# Substitutions in a nanobody designed against a PilZ domain-containing protein

The target was a PilZ domain-containing protein from Bacillaceae, of which the sequence used may represent a single domain. The nanobody's site lay mainly across the target's β-strands and adjoining loops.

Target sequence: MYYKRNESYRFVFHQPVAGKLTRSETYSKVTTDVEVLDVSNQGAKLFCPNTVNLKKHTNIFLSFRLNTALFQAAGVIVWIKKYPRSCELGVHLNTDEEYKESMTRELKQIAKKATKNK

Starting nanobody: QVQLQESGGGLVQAGGSLRLSCAVSGITFSDISMYWYRQAPGKQRELVAIIYKDGRTRYADSAKGRFTISRDNTKNTVYLQMDNLKPEDTAVYYCNAWLDIDEYWGQGTQVTVSS

In silico complex, binder last:
């Protein structure tokens, strides 16, 4: 089944991709563990294994690793789906051309491994 | 100040087992999640397993059913039990941790699986 969106293409991961989500609260920064479920040039879908006070429109900073490369971007939560002990998040990320070029390179390598392991 | 030190690597025949350890110092161990990665010669580093600070675990498909990650908060140590080892498991294994957005790596331990 083909799902058509804007021009953005999403890459869905089938292996865990570890990351950290940081947001500012009134008097402190709050960081939580996430897994990156999919990515595009301007966004990501995240899984948060812990329930935390996350709200739509919250400004965030996302850090995650693909292979050996570290990706970091500021962004905003655009949707949340809550579960009893976890949640899923959609985020829009502020990315530049270097981020996009590095992402393409790393995703190509991951796609090769997925084909080989199949 | 934060230090991660792997141990337990070595040479083992296919079908054998090894247990890796990663001792952590310079940080409150119960506050962090721990990760195992591996890197085979000429390959990119890949995630093998995660253990969150609350004890829940996640595995790459290549590790499921054969590897078990665990932690002992009284010894500030994370473990990777590797069973039914295969030659494709040959790699340098690294433990990894984050404190906030700061990332820390151990120096790695070599695992070699002979056919």
């Amino acid at each position: 089944m083909y799902y058509k969106r804007n021009e953005s293409y999403r890459f869905v991961f089938h292996q865990p991709v570890a990351g950290k989500l940081t947001r500012s609260e009134t008097y402190s920064k709050v960081t939580t563990d996430v897994e990156v479920l999919d990515v595009s040039n301007q966004g990501a879908k995240l899984f948060c294994p812990n329930t935390v006070n996350l709200k739509k429109h919250t400004n965030i900073f996302l850090s995650f690793r693909l292979n050996t490369a570290l990706f970091q971007a500021a962004g905003v939560i655009v949707w949340i789906k809550k579960y009893p002990r976890s949640c899923e998040l959609g985020v829009h990320l502020n990315t530049d051309e270097e981020y996009k070029e590095s992402m393409t390179r790393e995703l190509k390598q991951i796609a090769k491994k997925a084909t080989k392991n199949k | 100040q934060v230090q991660l030190q792997e141990s337990g690597g070595g040479l083992v025949q296919a079908g054998g087992s090894l247990r890796l350890s990663c001792a952590v110092s310079g940080i409150t161990f119960s506050d962090i999640s721990m990760y195992w990665y591996r890197q085979a010669p000429g390959k990119q580093r890949e995630l093998v397993a995660i253990i969150y600070k609350d004890g829940r675990t996640r595995y790459a498909d290549s590790a499921k059913g054969r590897f078990t990650i665990s932690r002992d908060n009284t010894k500030n140590t994370v473990y990777l039990q590797m069973d039914n080892l295969k030659p494709e498991d040959t790699a340098v294994y690294y433990c990894n941790a984050w404190l906030d957005i700061d990332e820390y790596w151990g120096q790695g331990t070599q695992v070699t699986v002979s056919s």

Nothing was measured in an assay: all structures and effects on binding were computed predictions. Residues were numbered sequentially along each chain, without an antibody numbering scheme. Each variant was made from the running best, initially the starting nanobody, and compared with it. Substitutions, always in the binder, were carried forward only when the variant ranked better.

## Asp54 to Phe and Glu103 to Asp

Asp54 in the binder's CDR2 loop, which grazed target Asn50, became Phe, while Glu103 in CDR3, salt-bridged to target Arg65, became Asp. The variant came out ahead in the prediction and became the running best.

Phe54 lay against target Asn50, and Asp103 kept the bridge while also contacting target Leu70. Binder Tyr37 gained packing and a hydrogen bond with target Arg65, and binder Tyr52 settled against target Glu35, although binder Arg56 lost its hydrogen bond to Asn50. Closer packing may explain the gain, but neither substitution was tested alone.

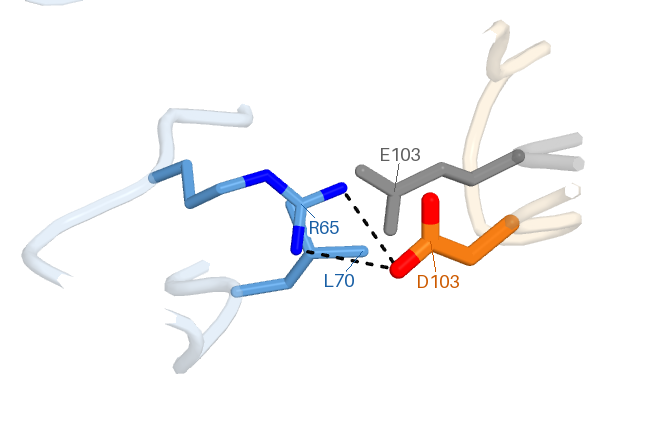
Glu103 to Asp, with the old side chain gray, the new one orange, and target Arg65 and Leu70 blue. The close-ups each come from a single predicted structure, whose polar contacts are dashed; some don't hold up in repeat predictions, and the text doesn't count them.

## Tyr35 to Trp and Arg56 to Thr

Trp replaced CDR1's Tyr35, which rested on target Ala18, and Thr replaced CDR2's Arg56, which lay against target Pro49 and hydrogen-bonded to its backbone. The pair ranked far worse, and no reliable complex was predicted. A bulkier ring may have crowded the interface, or the short Thr may have failed to reach Pro49.

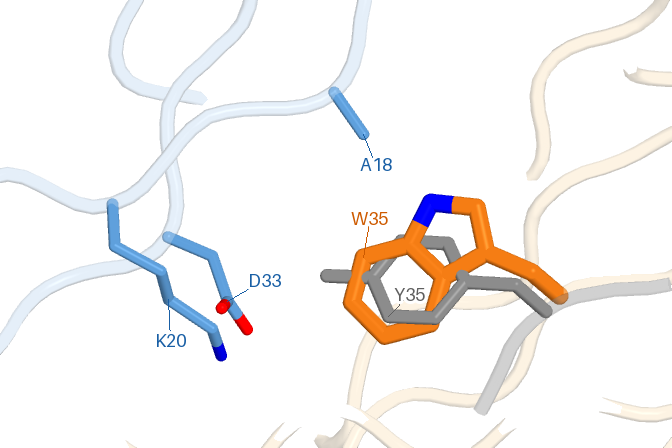
Tyr35 to Trp, beside target Ala18, Lys20 and Asp33.

## Tyr35 to Asp

Binder Tyr35, the ring over target Ala18, was changed on its own to Asp. This variant fell far behind in the prediction and could not be placed with confidence. A short, charged side chain was probably a poor partner for alanine's nonpolar methyl group, and nearby target Asp33 may have repelled it.

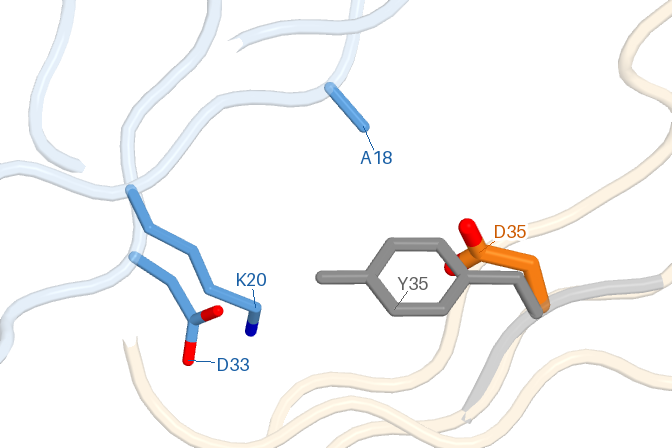
Tyr35 to Asp, overlaid on the earlier design's pose, with target Ala18, Lys20 and Asp33.

## Asp103 to Thr

Thr took the place of binder Asp103, which paired with target Arg65 and touched Leu70. The result ranked far worse, with no dependable binding geometry. A neutral hydroxyl cannot form a salt bridge, so the likeliest cause was the loss of negative charge opposite the arginine.

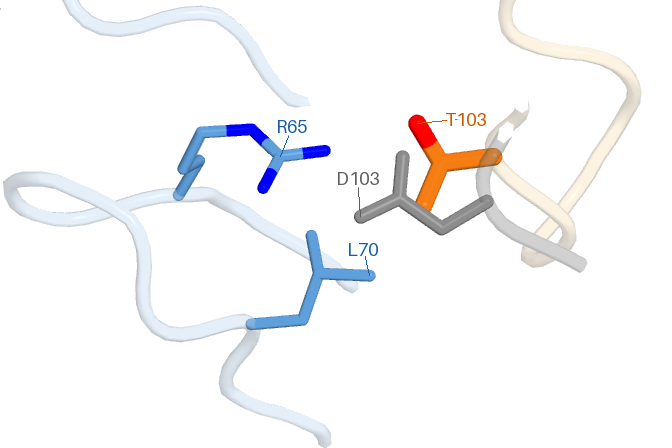
Asp103 to Thr, overlaid on the earlier design's pose, with target Arg65 and Leu70.

## Ile50 to Leu

Ile50 in CDR2, lightly touching target Pro16 and Ala18, was exchanged for its isomer Leu. The variant came out behind in the prediction. Leu50 made the same faint contacts, but packing was lost between binder Leu47 and target Pro16, and between binder Asp61 and target Gln15. Moving the side chain's branch point may have unsettled these neighbouring contacts.

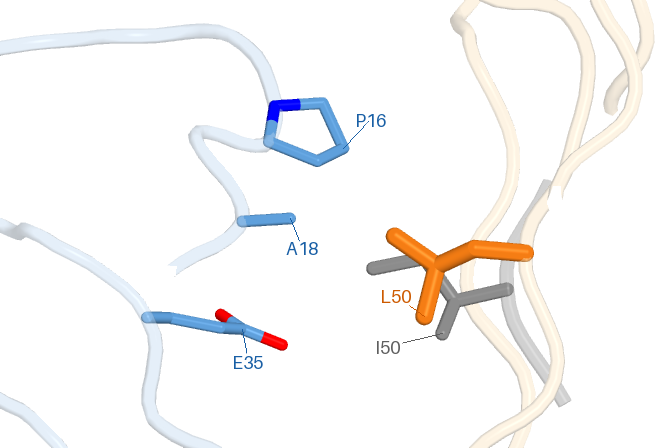
Ile50 to Leu, near target Pro16, Ala18 and Glu35.

## Asn96 to Phe

Asn96 in CDR3, then only brushing target Arg65, became Phe. This substitution ranked worse. The new ring packed against Arg65, but binder Tyr37 lost its hydrogen bond and packing with that arginine, and binder Asp103 no longer lay against target Leu70. The ring apparently gained its contact at the expense of more useful ones.

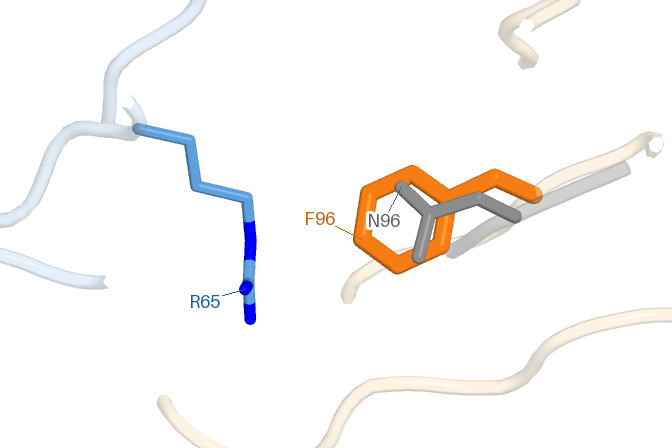
Asn96 to Phe, next to target Arg65.

## Tyr35 to Arg and Phe54 to Trp

Binder Tyr35, against target Ala18, became Arg, and binder Phe54, against target Asn50, became Trp. The prediction put the variant far behind and left its placement uncertain. Burying a charge over Ala18 was a plausible cause, in line with the Asp substitution there, though Trp54 could also have contributed.

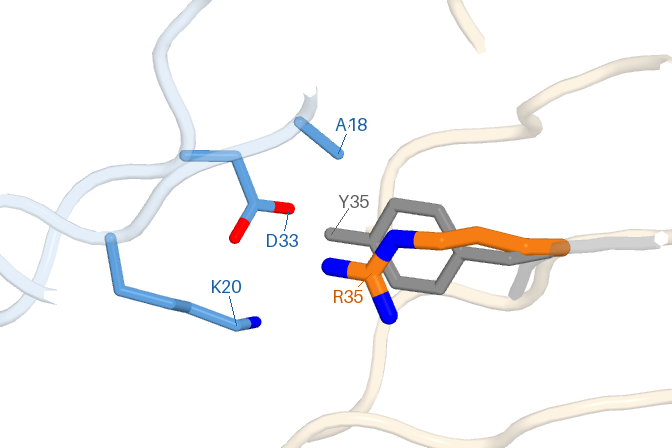
Tyr35 to Arg, with target Ala18, Lys20 and Asp33.

## Tyr59 to Phe and Asp103 to Arg

Phe replaced CDR2's Tyr59, which scarcely reached target Pro16, and Arg replaced binder Asp103, the partner of target Arg65 and Leu70. Together they ranked far worse, yielding no trustworthy complex. Charge reversal would have set one arginine against another, an explanation consistent with the Thr result, although the change at position 59 was not isolated.

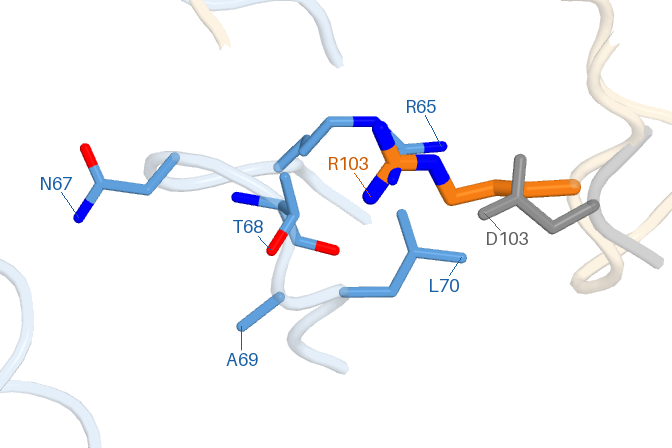
Asp103 to Arg, overlaid on the earlier design's pose, near target Arg65, Asn67 and Leu70.

## Arg56 to Tyr and Arg58 to Ser

In CDR2, Arg56, which packed against target Pro49 and hydrogen-bonded to its backbone, became Tyr. Arg58, which lay along target Glu35 in a salt bridge, became Ser. The variant ranked better, and both substitutions were carried forward.

Tyr56 covered target Phe47 and Pro49, while Ser58 hydrogen-bonded to Glu35. Packing of binder Tyr37 on target Arg65 and of binder Asp103 on target Leu70 was lost, as was a hydrogen bond from binder Asp61 to target Gln15. An aromatic ring on a nonpolar patch, alongside a retained polar contact, may have outweighed these losses and that of the salt bridge.

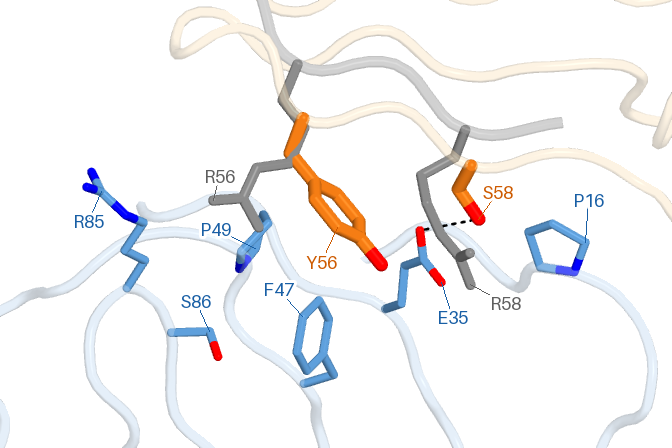
Arg56 to Tyr and Arg58 to Ser, with target Pro16, Glu35, Phe47 and Pro49.

## Ser58 to Asp

The binder's new Ser58, hydrogen-bonded to target Glu35, was changed to Asp. It came out far behind in the prediction, without a convincing bound arrangement. Replacing a hydrogen-bond donor with a carboxylate probably turned attraction to the glutamate into repulsion.

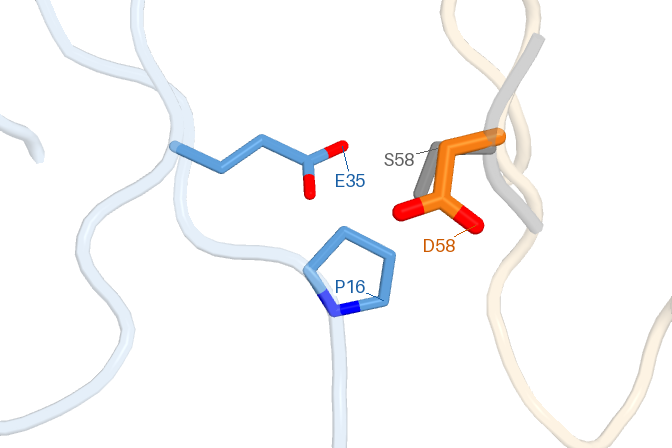
Ser58 to Asp, beside target Pro16 and Glu35.

## Tyr56 to Ser and Trp98 to Phe

Binder Tyr56, over target Phe47 and Pro49, became Ser, and Trp98 in CDR3 became Phe. Trp98 had spanned target Ala18, Gly19, Lys20, Ser63, Phe64 and Arg65, with a backbone hydrogen bond to Lys20. This combination ranked far worse, and its position on the target was unresolved. Both substitutions removed aromatic surface from packed sites, so either could have been responsible.

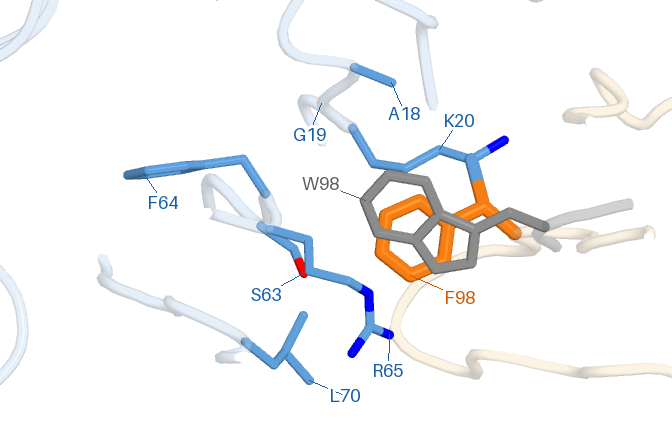
Trp98 to Phe, with target Ala18 through Lys20, Ser63 through Arg65, and Leu70.

## Trp98 to Glu and Asp103 to Glu

Glu replaced both binder Trp98, lying across the target strands that carry Lys20 and Arg65, and binder Asp103, bridged to Arg65. The variant landed far behind in the prediction, with no reliable structure for the complex. Because Glu103 had formed the bridge in the starting design, loss of the broad indole ring was the likelier cause.

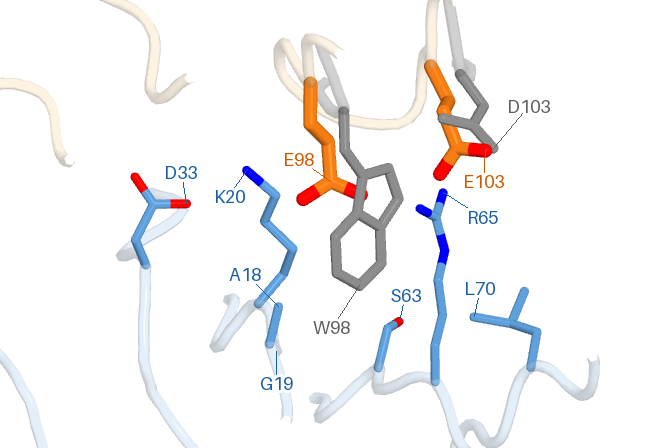
Trp98 to Glu and Asp103 to Glu, overlaid on the earlier design's pose, near target Ala18, Lys20, Arg65 and Leu70.

## Trp98 to Leu and Asp100 to Asn

Binder Trp98, on the same strands, became Leu, while CDR3's Asp100, by then only skimming target Lys20, Thr22 and Thr31, became Asn. The pair ranked far worse and could not be confidently positioned. Leu, though nonpolar, probably could not cover the surface that the flat indole did. A contribution from Asn100 was not excluded.

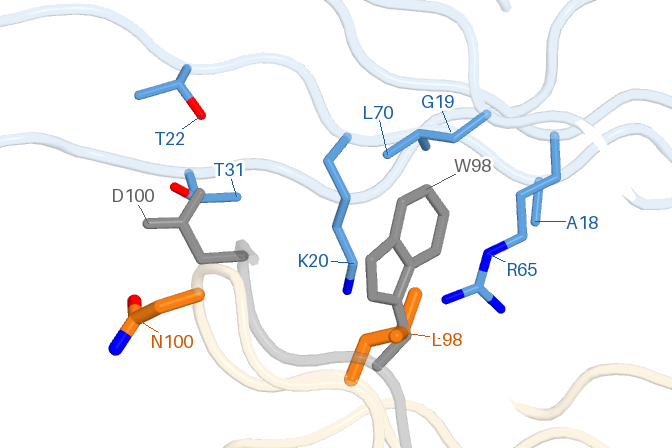
Trp98 to Leu and Asp100 to Asn, overlaid on the earlier design's pose, near target Lys20, Thr22, Thr31 and Arg65.

## Tyr52 to Leu and Tyr59 to Phe

CDR2's Tyr52, which lay on target Asp33, Glu35 and Pro49 and hydrogen-bonded to Glu35, became Leu. Binder Tyr59, at the fringe of target Pro16, became Phe. The variant came out behind in the prediction.

Leu52 still met Asp33 and Pro49 but lost Glu35, where binder Tyr56 took up packing and a hydrogen bond. Binder Gln44 also gained contact with target Asn67. Leu may have filled the site less well than a ring, though its effect was inseparable from that of Phe59.

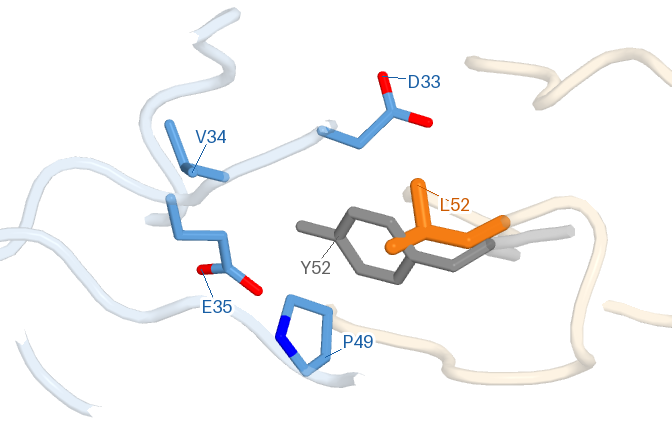
Tyr52 to Leu, with target Asp33, Val34, Glu35 and Pro49.

## Tyr52 to Asn

Binder Tyr52, in contact with target Asp33, Glu35 and Pro49, was next replaced by Asn. This ranked far worse, and no credible complex emerged. The small amide could still form hydrogen bonds, which suggested that the position depended more on a broad packing surface.

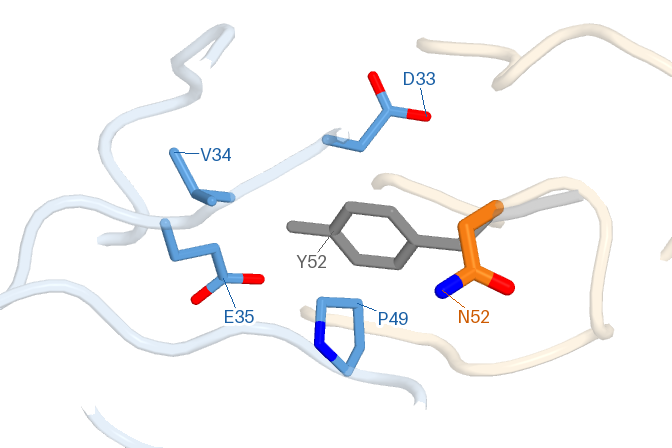
Tyr52 to Asn, overlaid on the earlier design's pose, with target Asp33, Val34, Glu35 and Pro49.

## Ser33 to His

Ser33 in CDR1, hydrogen-bonded to target Asp33, became His. In the prediction the variant came out far behind, its binding mode uncertain. His can also donate a hydrogen bond, but its ring may have been too large for a space that suited serine's hydroxyl.

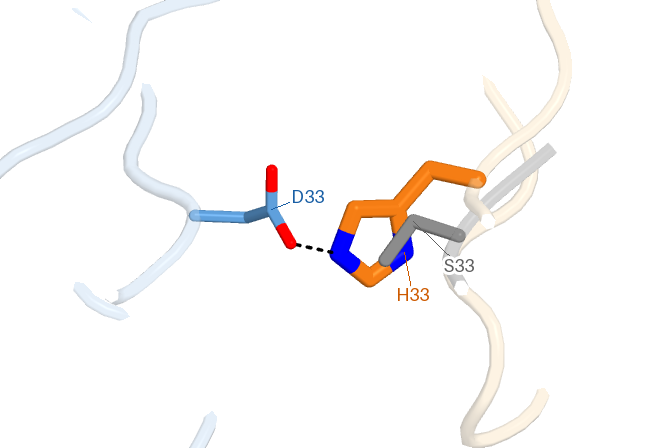
Binder Ser33 to His, beside target Asp33.

## Tyr52 to Phe

Changing binder Tyr52 to Phe kept the ring that rested on target Asp33, Glu35 and Pro49 but removed the hydroxyl bonded to Glu35. The variant ranked better and became the running best.

Phe52 packed against target Asp33, Val34 and Pro49. Binder Tyr56 took over the packing and hydrogen bond at Glu35, and binder Ile50 closed onto target Ala18. Tyr56 had done the same in the Leu52 variant, so the advantage probably lay in the fit of an unsubstituted aromatic ring.

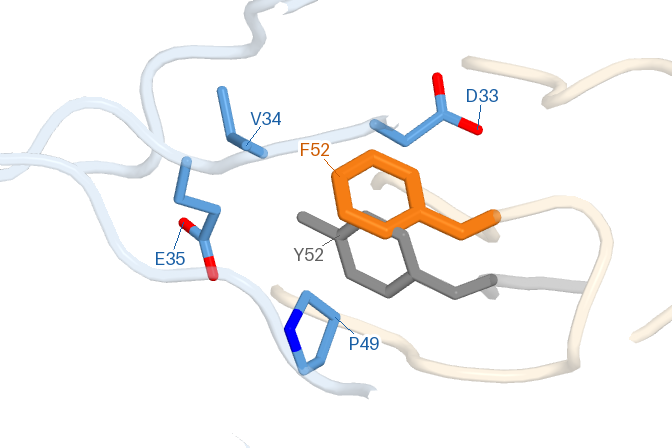
Tyr52 to Phe, with target Asp33, Val34, Glu35 and Pro49.

## Asn96 to Ala

Binder Asn96, which by this stage hydrogen-bonded to target Arg65, was shortened to Ala. The substitution ranked far worse and gave no well-defined complex. Together with the Phe result, this suggested that the arginine needed a compact polar partner here.

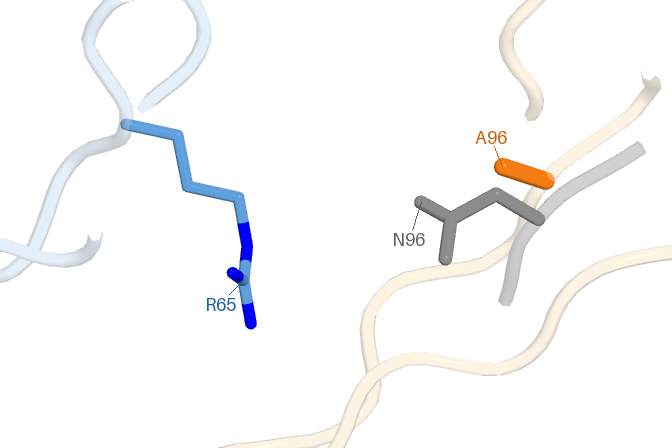
Asn96 to Ala, next to target Arg65.

## Asp100 to Val

Val replaced binder Asp100, which made only glancing contact with target Lys20 and Thr31. The variant came out ahead in the prediction, and the substitution was kept. Val100 packed against Lys20. Lysine has a long hydrocarbon stem, which may have been better served by a small nonpolar neighbour than by a carboxylate that formed no salt bridge with it.

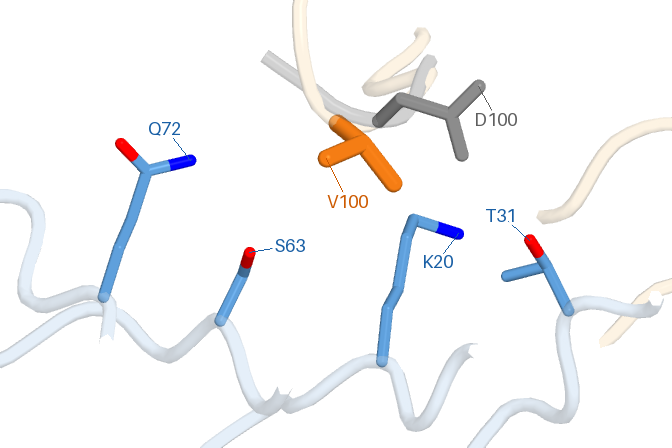
Asp100 to Val, with target Lys20, Thr31, Ser63 and Gln72.

## The final design and the target's preferences

The best design overall combined Tyr52 to Phe, Asp54 to Phe, Arg56 to Tyr, Arg58 to Ser, Asp100 to Val and Glu103 to Asp. It ranked far better than the starting nanobody, and its interface was predicted with confidence.

Final nanobody: QVQLQESGGGLVQAGGSLRLSCAVSGITFSDISMYWYRQAPGKQRELVAIIFKFGYTSYADSAKGRFTISRDNTKNTVYLQMDNLKPEDTAVYYCNAWLVIDDYWGQGTQVTVSS

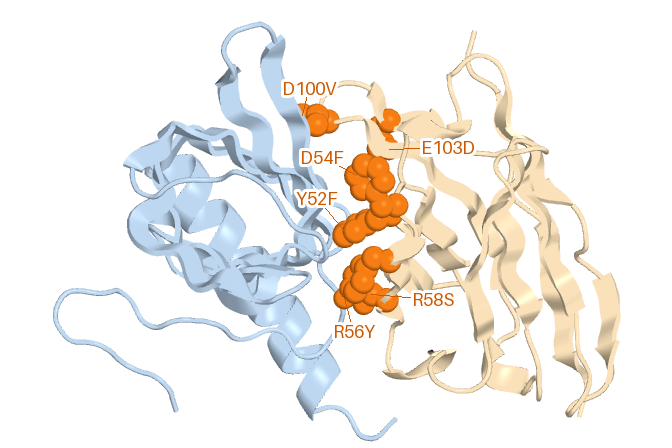
The whole final complex, with the target pale blue, the binder pale orange and side chains that differ from the start as orange spheres.

The predictions favored an interface built on the binder's aromatic rings: Trp98 across the target strands bearing Ala18 through Lys20 and Ser63 through Arg65, Tyr35 on target Ala18, Phe52 on target Asp33, Val34 and Pro49, and Tyr56 on target Glu35, Phe47 and Pro49. Smaller nonpolar residues completed the packing, with binder Ile50 against target Ala18 and binder Val100 against target Lys20. The separate value of binder Phe54 remained unknown.

Around these, the predictions favored compact polar partners for the target's charges. Target Arg65 took a salt bridge from binder Asp103 and hydrogen bonds from binder Asn96 and the framework's Tyr37, while target Asp33 and Glu35 were met by binder Ser33 and Ser58, respectively. The binder's framework also placed Gln44, Glu46, Leu47 and Asp61 against target Gln109, Lys113, Pro16 and Gln15, in that order, although those positions were never varied.

On the binder, the predictions argued against removing the negative charge at 103, introducing an acid at 35 or 58, putting a ring at 33 or 96, stripping the amide from 96, shifting the branch at 50, or placing a small polar residue at 52. Every variant that replaced Tyr35 or Trp98 also ranked far worse, although Trp98 was only ever changed alongside another residue.